Scientist: The target is an endonuclease from the Parcubacteria group, possibly a single domain of it: MSKIKVEQEPRETNLKGRMAESLVFDLLKESGNSVYKIGYETILHGGSNLSGAFEKHARVAEKMRAIPDFFVIDKTNLPHLVEVKFRWSPKGHAEDLQKLSIIRKYWEEANIIFVNCVEKPYFRFSHPPFIKPNKEIILLPLTVFKPFNISDPLIRKFETLVEKYFTPTLTAGTRQKISKKPA

The starting design is a 73-residue minibinder: MTPEEKAERRKLIAKEIDRLLNELQGAFKQARRTLEKMEKEGDPDFPRLRNIYKNAILGYVSDIKINVALFLQ

Predicted structure:
């Protein structure tokens, strides 16, 4: 039997994910886009446990869970679907490949904004098919996606907010290592 | 309501949710294709049709929320 996994990591990841969604919502709005919350959490009011109730309806439940977080109308009045994902790794994880395939299956035109707190740019953009032939995830600076009209000053402002809100755990670990150095 | 009646009610509501999800998917695809074409052509009805598609998409989301609430009752 392996050790019991630390419950704190999943809960902190969930919190960071919700924080990342809020930051991206504000970033897109401040860039002049109209942003509407349409995702699974909005449909369930953020609290309902649907998995048990939908046991017989697993396909419908999977489709609902895959609904992108945001419906976006850009300044040229064109529509987009946007999913936000927070990751501790700037390059993504192997588990993302499976989650990305589900989004492609049901919402093939959706784009993904990846948020990390480790390596700038903290806001990265992935477009379908999300995965290169070499199995790496497509990750571009978010400002490269011109329809969203995100300026350099604005992205820097939001990167400062990421540093402020997302990095206290790394800071605590660094101080602990320093305090253990021999004199 | 008996357990059998509740299960049958939930089956019907889940079927309606699936239908609404398909409508939402279709509405977004149609909106994207049509509005991109109208924008390129400079169609004067672009703002009106954009609003029609926006309202339809948000309406499907609202209907899904209602049916999820009914399912959970």
């Amino acid at each position: 039997m392996s050790k019991i996994k630390v419950e704190q990591e999943p809960r902190e990841t969930n919190l960071k994910g919700r924080m990342a969604e809020s930051l991206v919502f504000d970033l897109l709005k401040e860039s002049g886009n109209s942003v509407y919350k349409i995702g699974y959490e909005t449909i369930l009011h953020g609290g309902s446990n649907l998995s048990g109730a939908f046991e017989k309806h697993a396909r419908v439940a999977e489709k609902m869970r895959a609904i992108p977080d945001f419906f976006v109308i850009d300044k040229t009045n064109l529509p987009h679907l946007v999913e936000v994902k927070f990751r501790w790794s700037p390059k993504g994880h192997a588990e993302d490949l499976q989650k990305l395939s589900i989004i492609r299956k049901y919402w093939e035109e959706a784009n993904i904004i990846f948020v990390n707190c480790v390596e700038k740019p903290y806001f990265r953009f992935s477009h379908p098919p999300f995965i290169k032939p070499n199995k790496e995830i497509i990750l571009l600076p978010l400002t490269v996606f011109k329809p969203f009209n995100i300026s350099d000053p604005l992205i820097r402002k939001f990167e400062t907010l990421v540093e402020k809100y997302f990095t206290p755990t790394l800071t605590a670990g660094t101080r602990q290592k320093i305090s253990k150095k021999p004199a | 309501m008996t357990p059998e009646e509740k299960a049958e009610r939930r089956k019907l509501i889940a079927k309606e949710i699936d239908r609404l999800l398909n409508e939402l998917q279709g509405a977004f695809k149609q909106a994207r294709r049509t509005l991109e074409k109208m924008e390129k052509e400079g169609d004067p009805d672009f703002p009106r049709l954009r609003n029609i598609y926006k309202n339809a998409i948000l309406g499907y989301v609202s209907d899904i929320k209602i049916n999820v609430a009914l399912f959970l009752q």

Where does it sit?

Colleague: Its two helices cover a largely hydrophobic surface. The first runs along target Val60, Lys63, Met64, Trp107 and Pro79, and the second along target Tyr36, Ile38, Ile43, Phe71 and Ile73. All structures and changes in binding here are predicted, not measured.

Scientist: Each step alters the incumbent, the best design so far. What comes of A14G with I17K, in the first helix?

Colleague: Predicted binding is reduced, so the starting design stays. Binder Ala14 rests against target His57, and Ile17 against target Phe54, Val60 and Met64; the variant cannot be placed reliably. A charge in that greasy patch and a helix-loosening glycine could each be responsible.

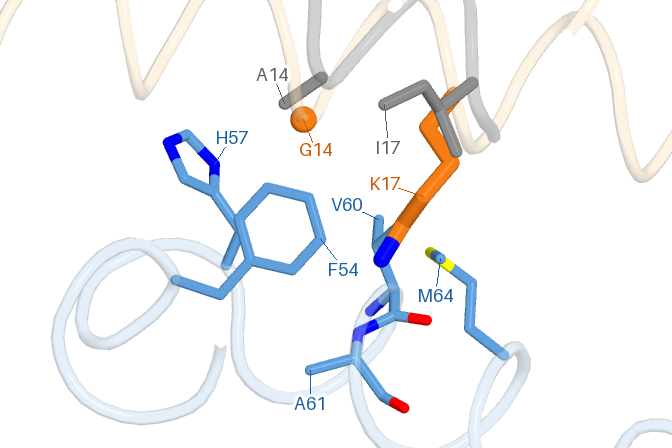
A14G and I17K overlaid on the earlier pose near target Phe54, His57, Val60 and Met64, with old side chains gray, new ones orange and target residues blue. In every panel, a dashed line is a polar contact in that particular model; the text goes by what most predictions agree on, which may be fewer bonds.

Scientist: And E36K, further along that helix?

Colleague: Predicted binding is essentially unchanged, and it isn't kept. Glutamate and lysine both lean on target Leu78, suggesting that charge matters little here.

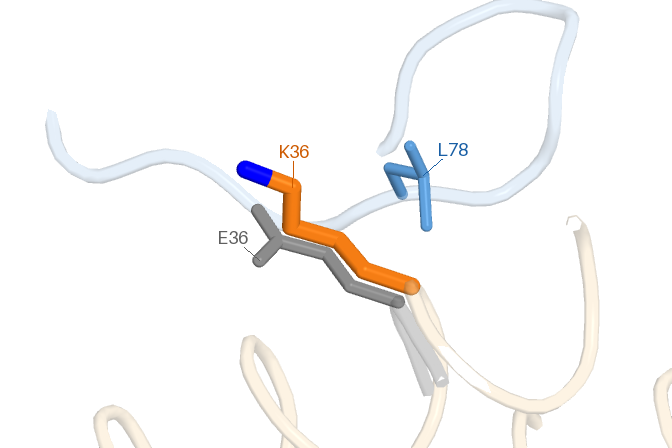
E36K beside target Leu78.

Scientist: What about a bulky ring there, E36W?

Colleague: It ranks level with the incumbent, which stays. Tryptophan also meets target Leu78, while binder Arg32 loses its hydrogen bond to target His80. The added surface brings no evident benefit.

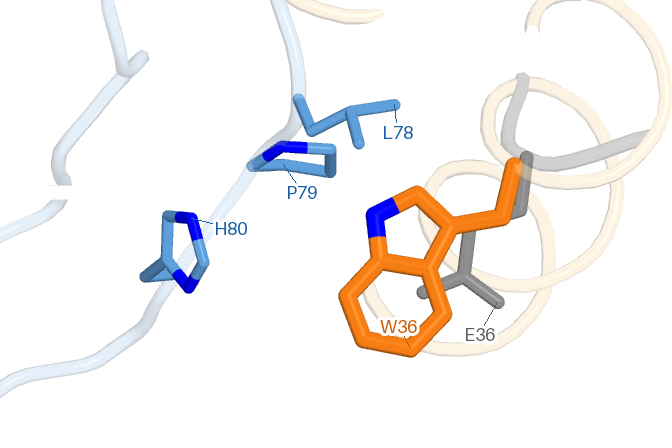
E36W with target Leu78, Pro79 and His80.

Scientist: How does N51D fare, in the second helix?

Colleague: Predicted affinity increases, and it is carried forward. Neither side chain touches the target consistently, but binder Asp18 gains a salt bridge to target Arg59. The effect may be indirect, perhaps electrostatic.

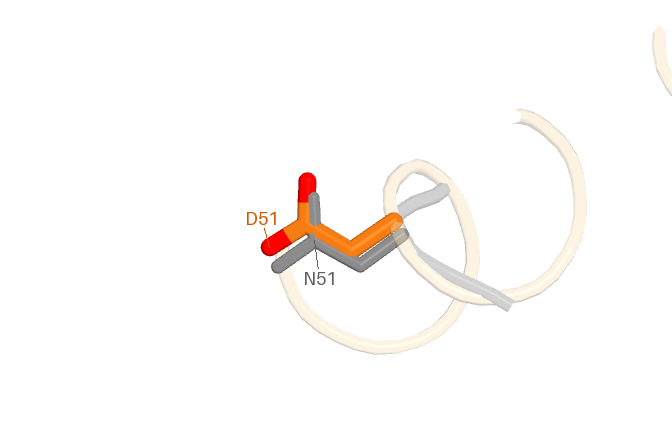
N51D, with no target residue close enough to show.

Scientist: What does D18H do in the first helix?

Colleague: It is predicted to destabilize the complex greatly and is discarded. Binder Asp18 pairs with target Arg59 and Lys63 and touches Val60 beside them; with histidine, no dependable arrangement emerges. That basic patch probably favors a negative partner.

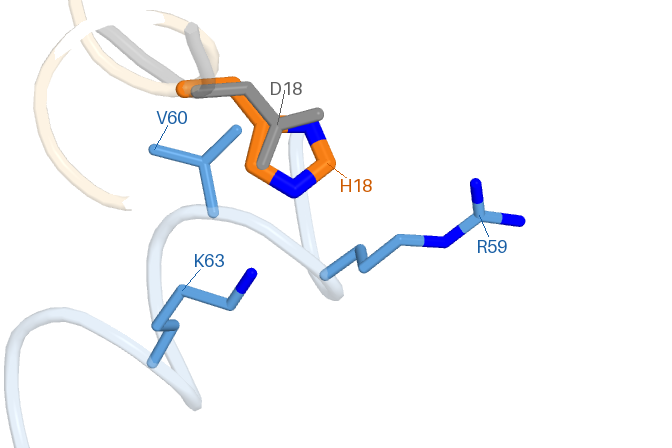
D18H with target Arg59, Val60 and Lys63.

Scientist: And Q25N with F46M, one in each helix?

Colleague: Predicted binding is much improved, and both join the incumbent. Like glutamine, binder Asn25 touches target Trp107 and hydrogen-bonds to the backbone of target Tyr106, but the shorter amide also bonds to target Glu108. Binder Met46 retains phenylalanine's contacts with target Asn77 and Leu78, though not Thr76.

Elsewhere, binder Leu21 reaches target Trp107, binder Arg32 settles against target Pro79, and binder Glu39 hydrogen-bonds to target Thr76, while the bridge to target Arg59 disappears. Neither substitution can be credited alone.

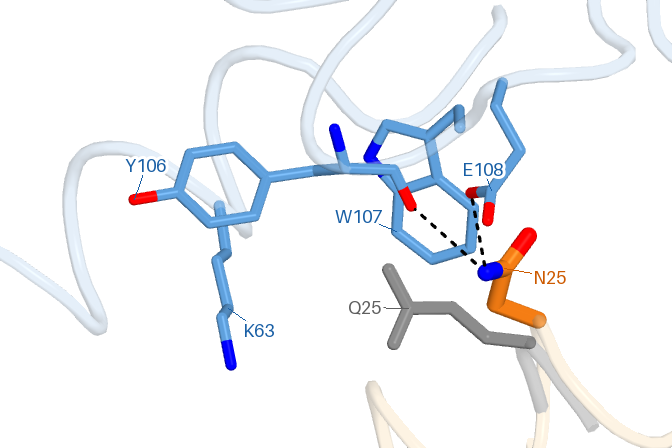
Q25N among target Lys63, Tyr106, Trp107 and Glu108.

Scientist: What about P47Q and R50Y, in the second helix?

Colleague: Predicted affinity is about the same, so neither is adopted. Binder position 47 only grazes target Asn77 either way. Tyrosine keeps arginine's contact with target Ile73 but loses its hold on Asn77. Binder Arg32 trades its bond to target His80 for a salt bridge to target Glu109, and binder Glu39 releases target Thr76 and Leu78. These shifts may offset each other.

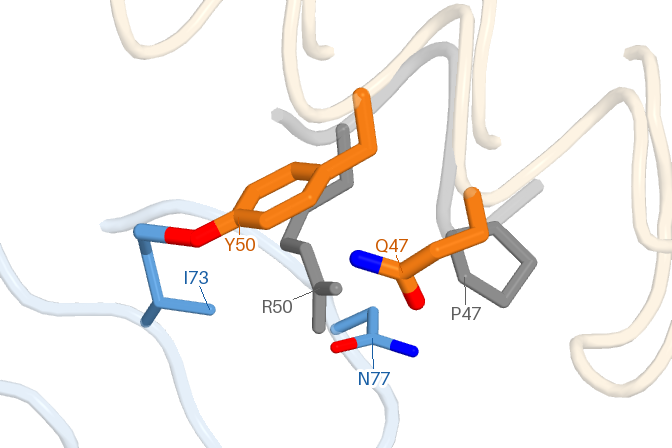
P47Q and R50Y near target Ile73 and Asn77.

Scientist: And L21K, midway along the first helix?

Colleague: Its rank hardly moves, and the incumbent stays. Binder Leu21 nestles among target Lys63, Met64, Ile67 and Trp107, whereas lysine has no lasting contact and the binder sits differently. The tie therefore doesn't show that the original pocket accepts a charge.

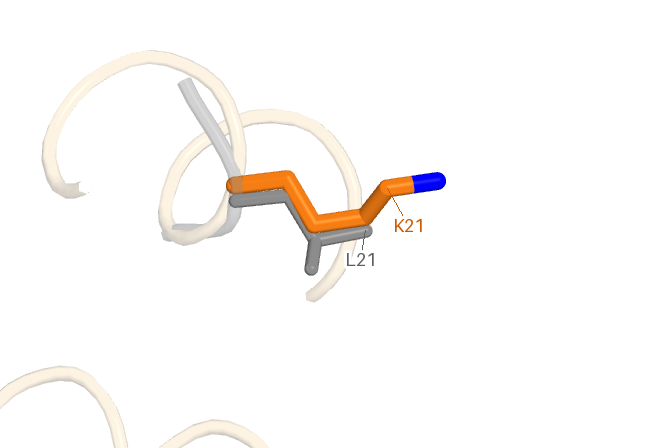
L21K, with the old binder overlaid on the new pose.

Scientist: What if both substitutions stay hydrophobic, I17M with L21I?

Colleague: That variant is less likely to bind, by the model, and is dropped. The binder shifts, and both positions lose their contacts around target Met64. Shape may matter as well as hydrophobicity, though the two effects can't be separated.

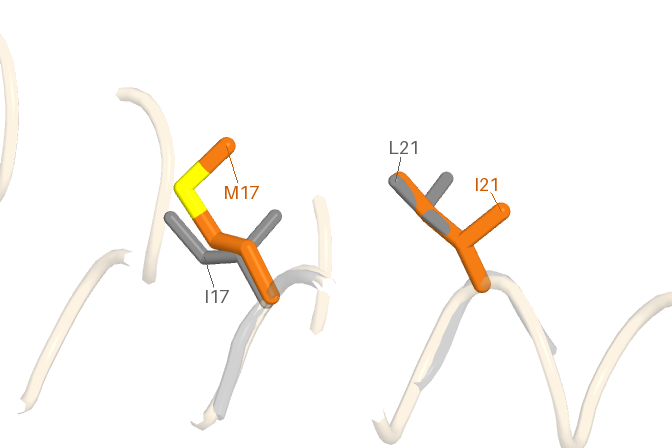
I17M and L21I, with the old binder superimposed on the new pose.

Scientist: How about F28L in the first helix and K65E in the second?

Colleague: Predicted binding is roughly unchanged; neither is retained. Binder Phe28 lies among target Phe71, Pro79, His80, Leu81 and Glu109, and binder Lys65 against target Ile43. The variant docks differently, with neither replacement steadily engaged. The contacts don't explain the tie.

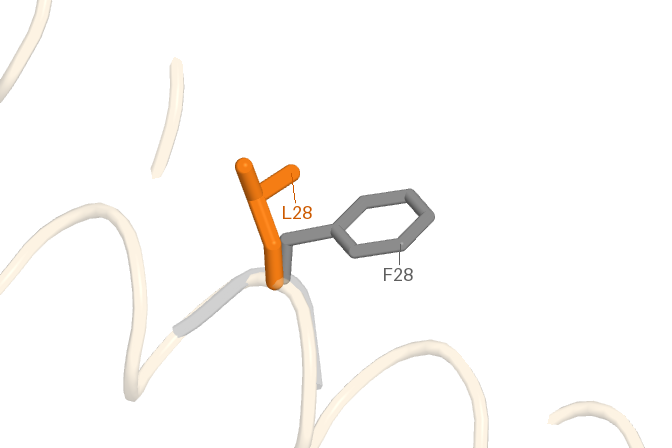
F28L, with the old binder placed on the new pose.

Scientist: What does I17Y do on its own?

Colleague: Predicted affinity decreases sharply, so isoleucine stays. The binder is repositioned, with tyrosine off the patch formed by target Phe54, Val60 and Met64. A larger ring with a polar tip probably fits poorly there.

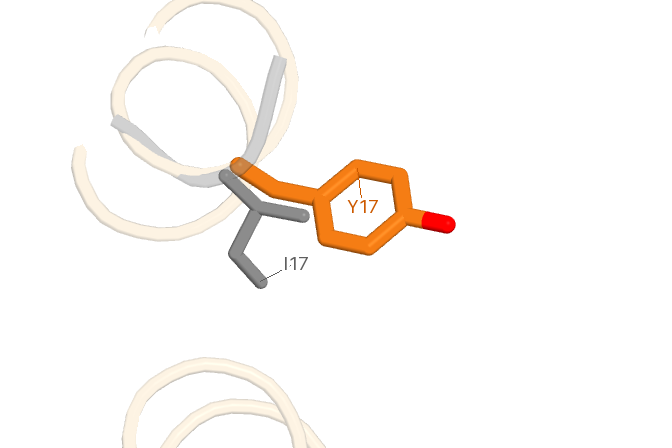
I17Y, with the old binder aligned to the new pose.

Scientist: And N25D, from amide to acid?

Colleague: It ranks about equally, and asparagine is retained. Aspartate still touches target Trp107 but lacks the hydrogen bonds to target Tyr106 and Glu108, consistent with losing the amide donor. Binder Asp18 also loses its bridge to target Lys63. Those particular bonds seem dispensable here.

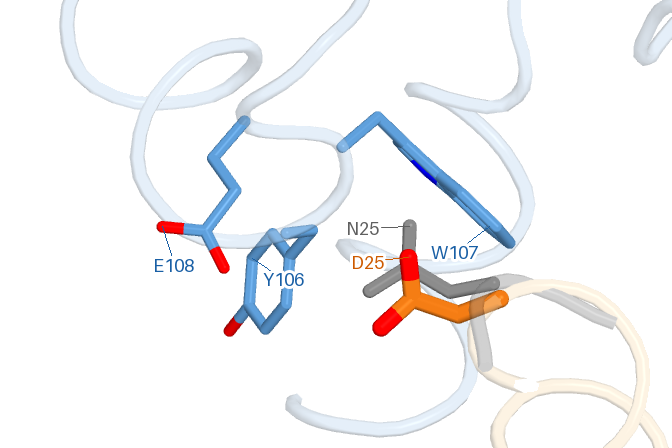
N25D beside target Tyr106, Trp107 and Glu108.

Scientist: What happens with L21F?

Colleague: The model makes it far less likely to bind, and it is rejected. Leucine fits between target Lys63, Met64, Ile67 and Trp107, but the phenylalanine variant has no trustworthy placement. Its rigid ring may crowd the pocket, without the alternative arrangement that lysine allows.

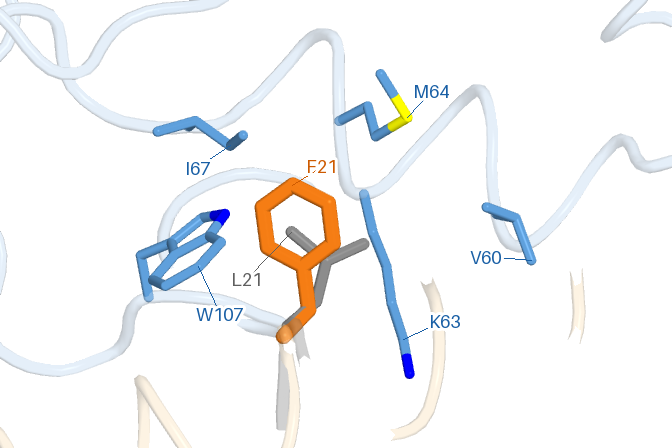
L21F overlaid on the earlier pose, among target Val60, Lys63, Met64, Ile67 and Trp107.

Scientist: And I66E, in the second helix?

Colleague: It is predicted to stabilize the complex substantially, and the variant becomes the incumbent. Neither residue has a persistent target partner, so contacts don't account for this. Glutamate might suit an exposed position better, or improve the binder's charge balance.

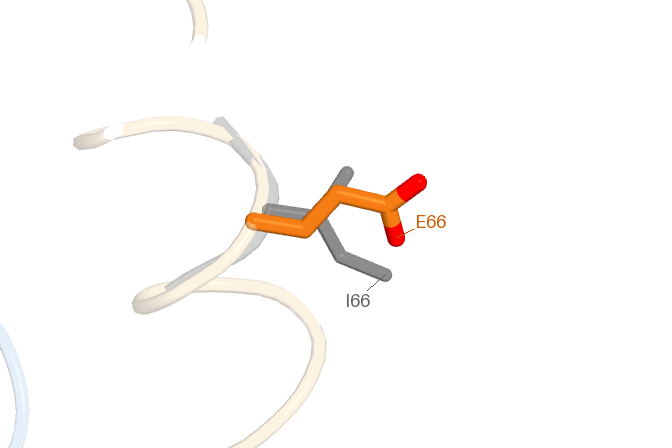
I66E, with no target residue within drawing range.

Scientist: What about an acid one turn along, A69D?

Colleague: It ranks far lower, so alanine remains. Neither side chain steadily meets the target, though binder Lys29 stops lying against target Glu108. That hardly explains so large a drop; aspartate's low helix propensity may contribute.

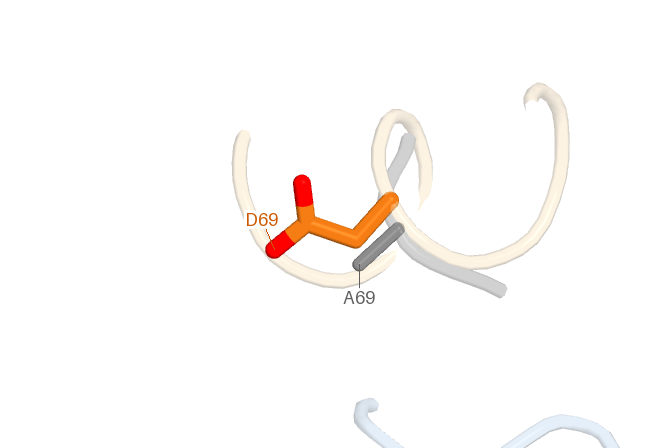
A69D, with the old binder overlaid on the new pose.

Scientist: How do R10H and K65L fare, one in each helix?

Colleague: Predicted binding is greatly reduced, and both are dropped. Binder Arg10 brushes target Ala53 and His57, histidine only the latter. Binder Lys65 touches target Ile43 and His45, leucine only Ile43. Lost reach or positive charge could matter at either position.

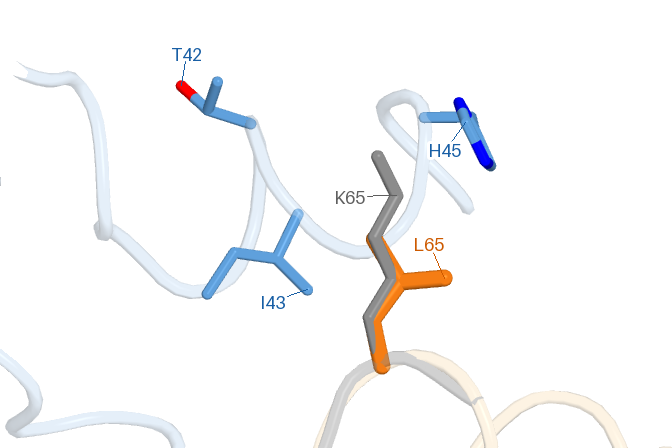
K65L near target Thr42, Ile43 and His45.

Scientist: And R32Y, in the first helix?

Colleague: Predicted affinity decreases steeply, so arginine stays. Binder Arg32 hydrogen-bonds to target His80 and the backbone of target Pro79. Tyrosine rests on that proline without either bond, and binder Asn25 loses its bond to target Glu108. Since losing the His80 bond is tolerated in other steps, the backbone bond may matter more.

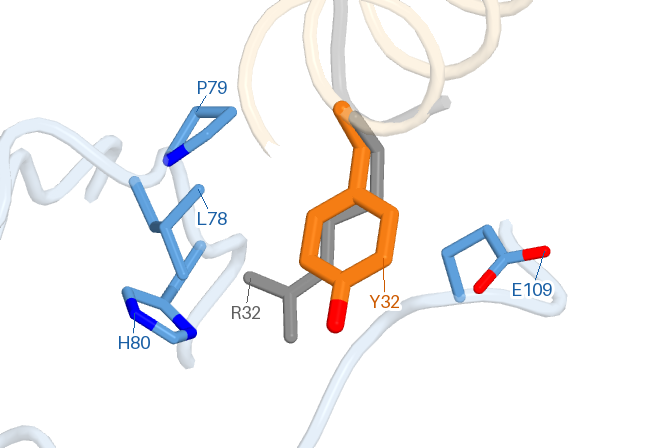
R32Y with target Leu78, Pro79, His80 and Glu109.

Scientist: Which design comes out best overall?

Colleague: The one carrying Q25N, F46M, N51D and I66E, which ranks far higher than the start and has a confidently predicted interface: MTPEEKAERRKLIAKEIDRLLNELNGAFKQARRTLEKMEKEGDPDMPRLRDIYKNAILGYVSDIKENVALFLQ

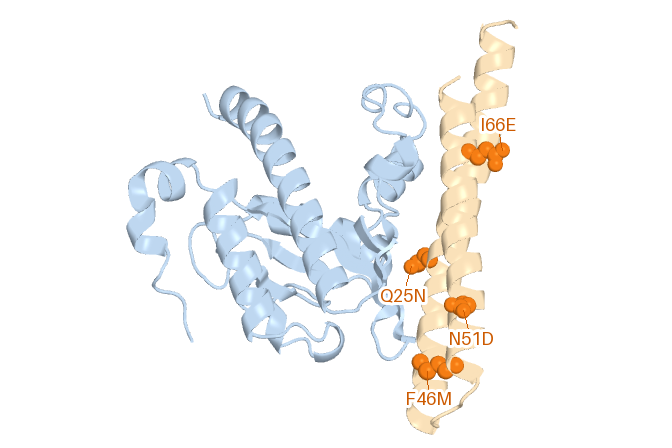
The final complex, with the target pale blue, the binder pale orange and side chains that differ from the start as orange spheres.

Scientist: So what does this target want from a binder?

Colleague: The predictions favor hydrophobic packing bordered by polar partners. On the first helix, that means isoleucine at 17 and leucine at 21 around target Met64, an acid at 18 facing target Lys63, and arginine at 32 reaching the backbone of target Pro79. Binder Phe28 fills the patch by target Phe71, though it isn't shown to be essential. Asparagine at 25 and methionine at 46 are favored as a pair.

On the second helix, binder Ile57, Leu58, Val61, Ile64 and Val68 supply aliphatic contacts, untested by substitution. Away from the interface, acids are favored at 51 and 66 but not at 69, while position 36 at the edge is tolerant.

The predictions argue against tyrosine at 17 or 32, phenylalanine at 21 and histidine at 18, and against the pairs A14G with I17K, I17M with L21I, and R10H with K65L.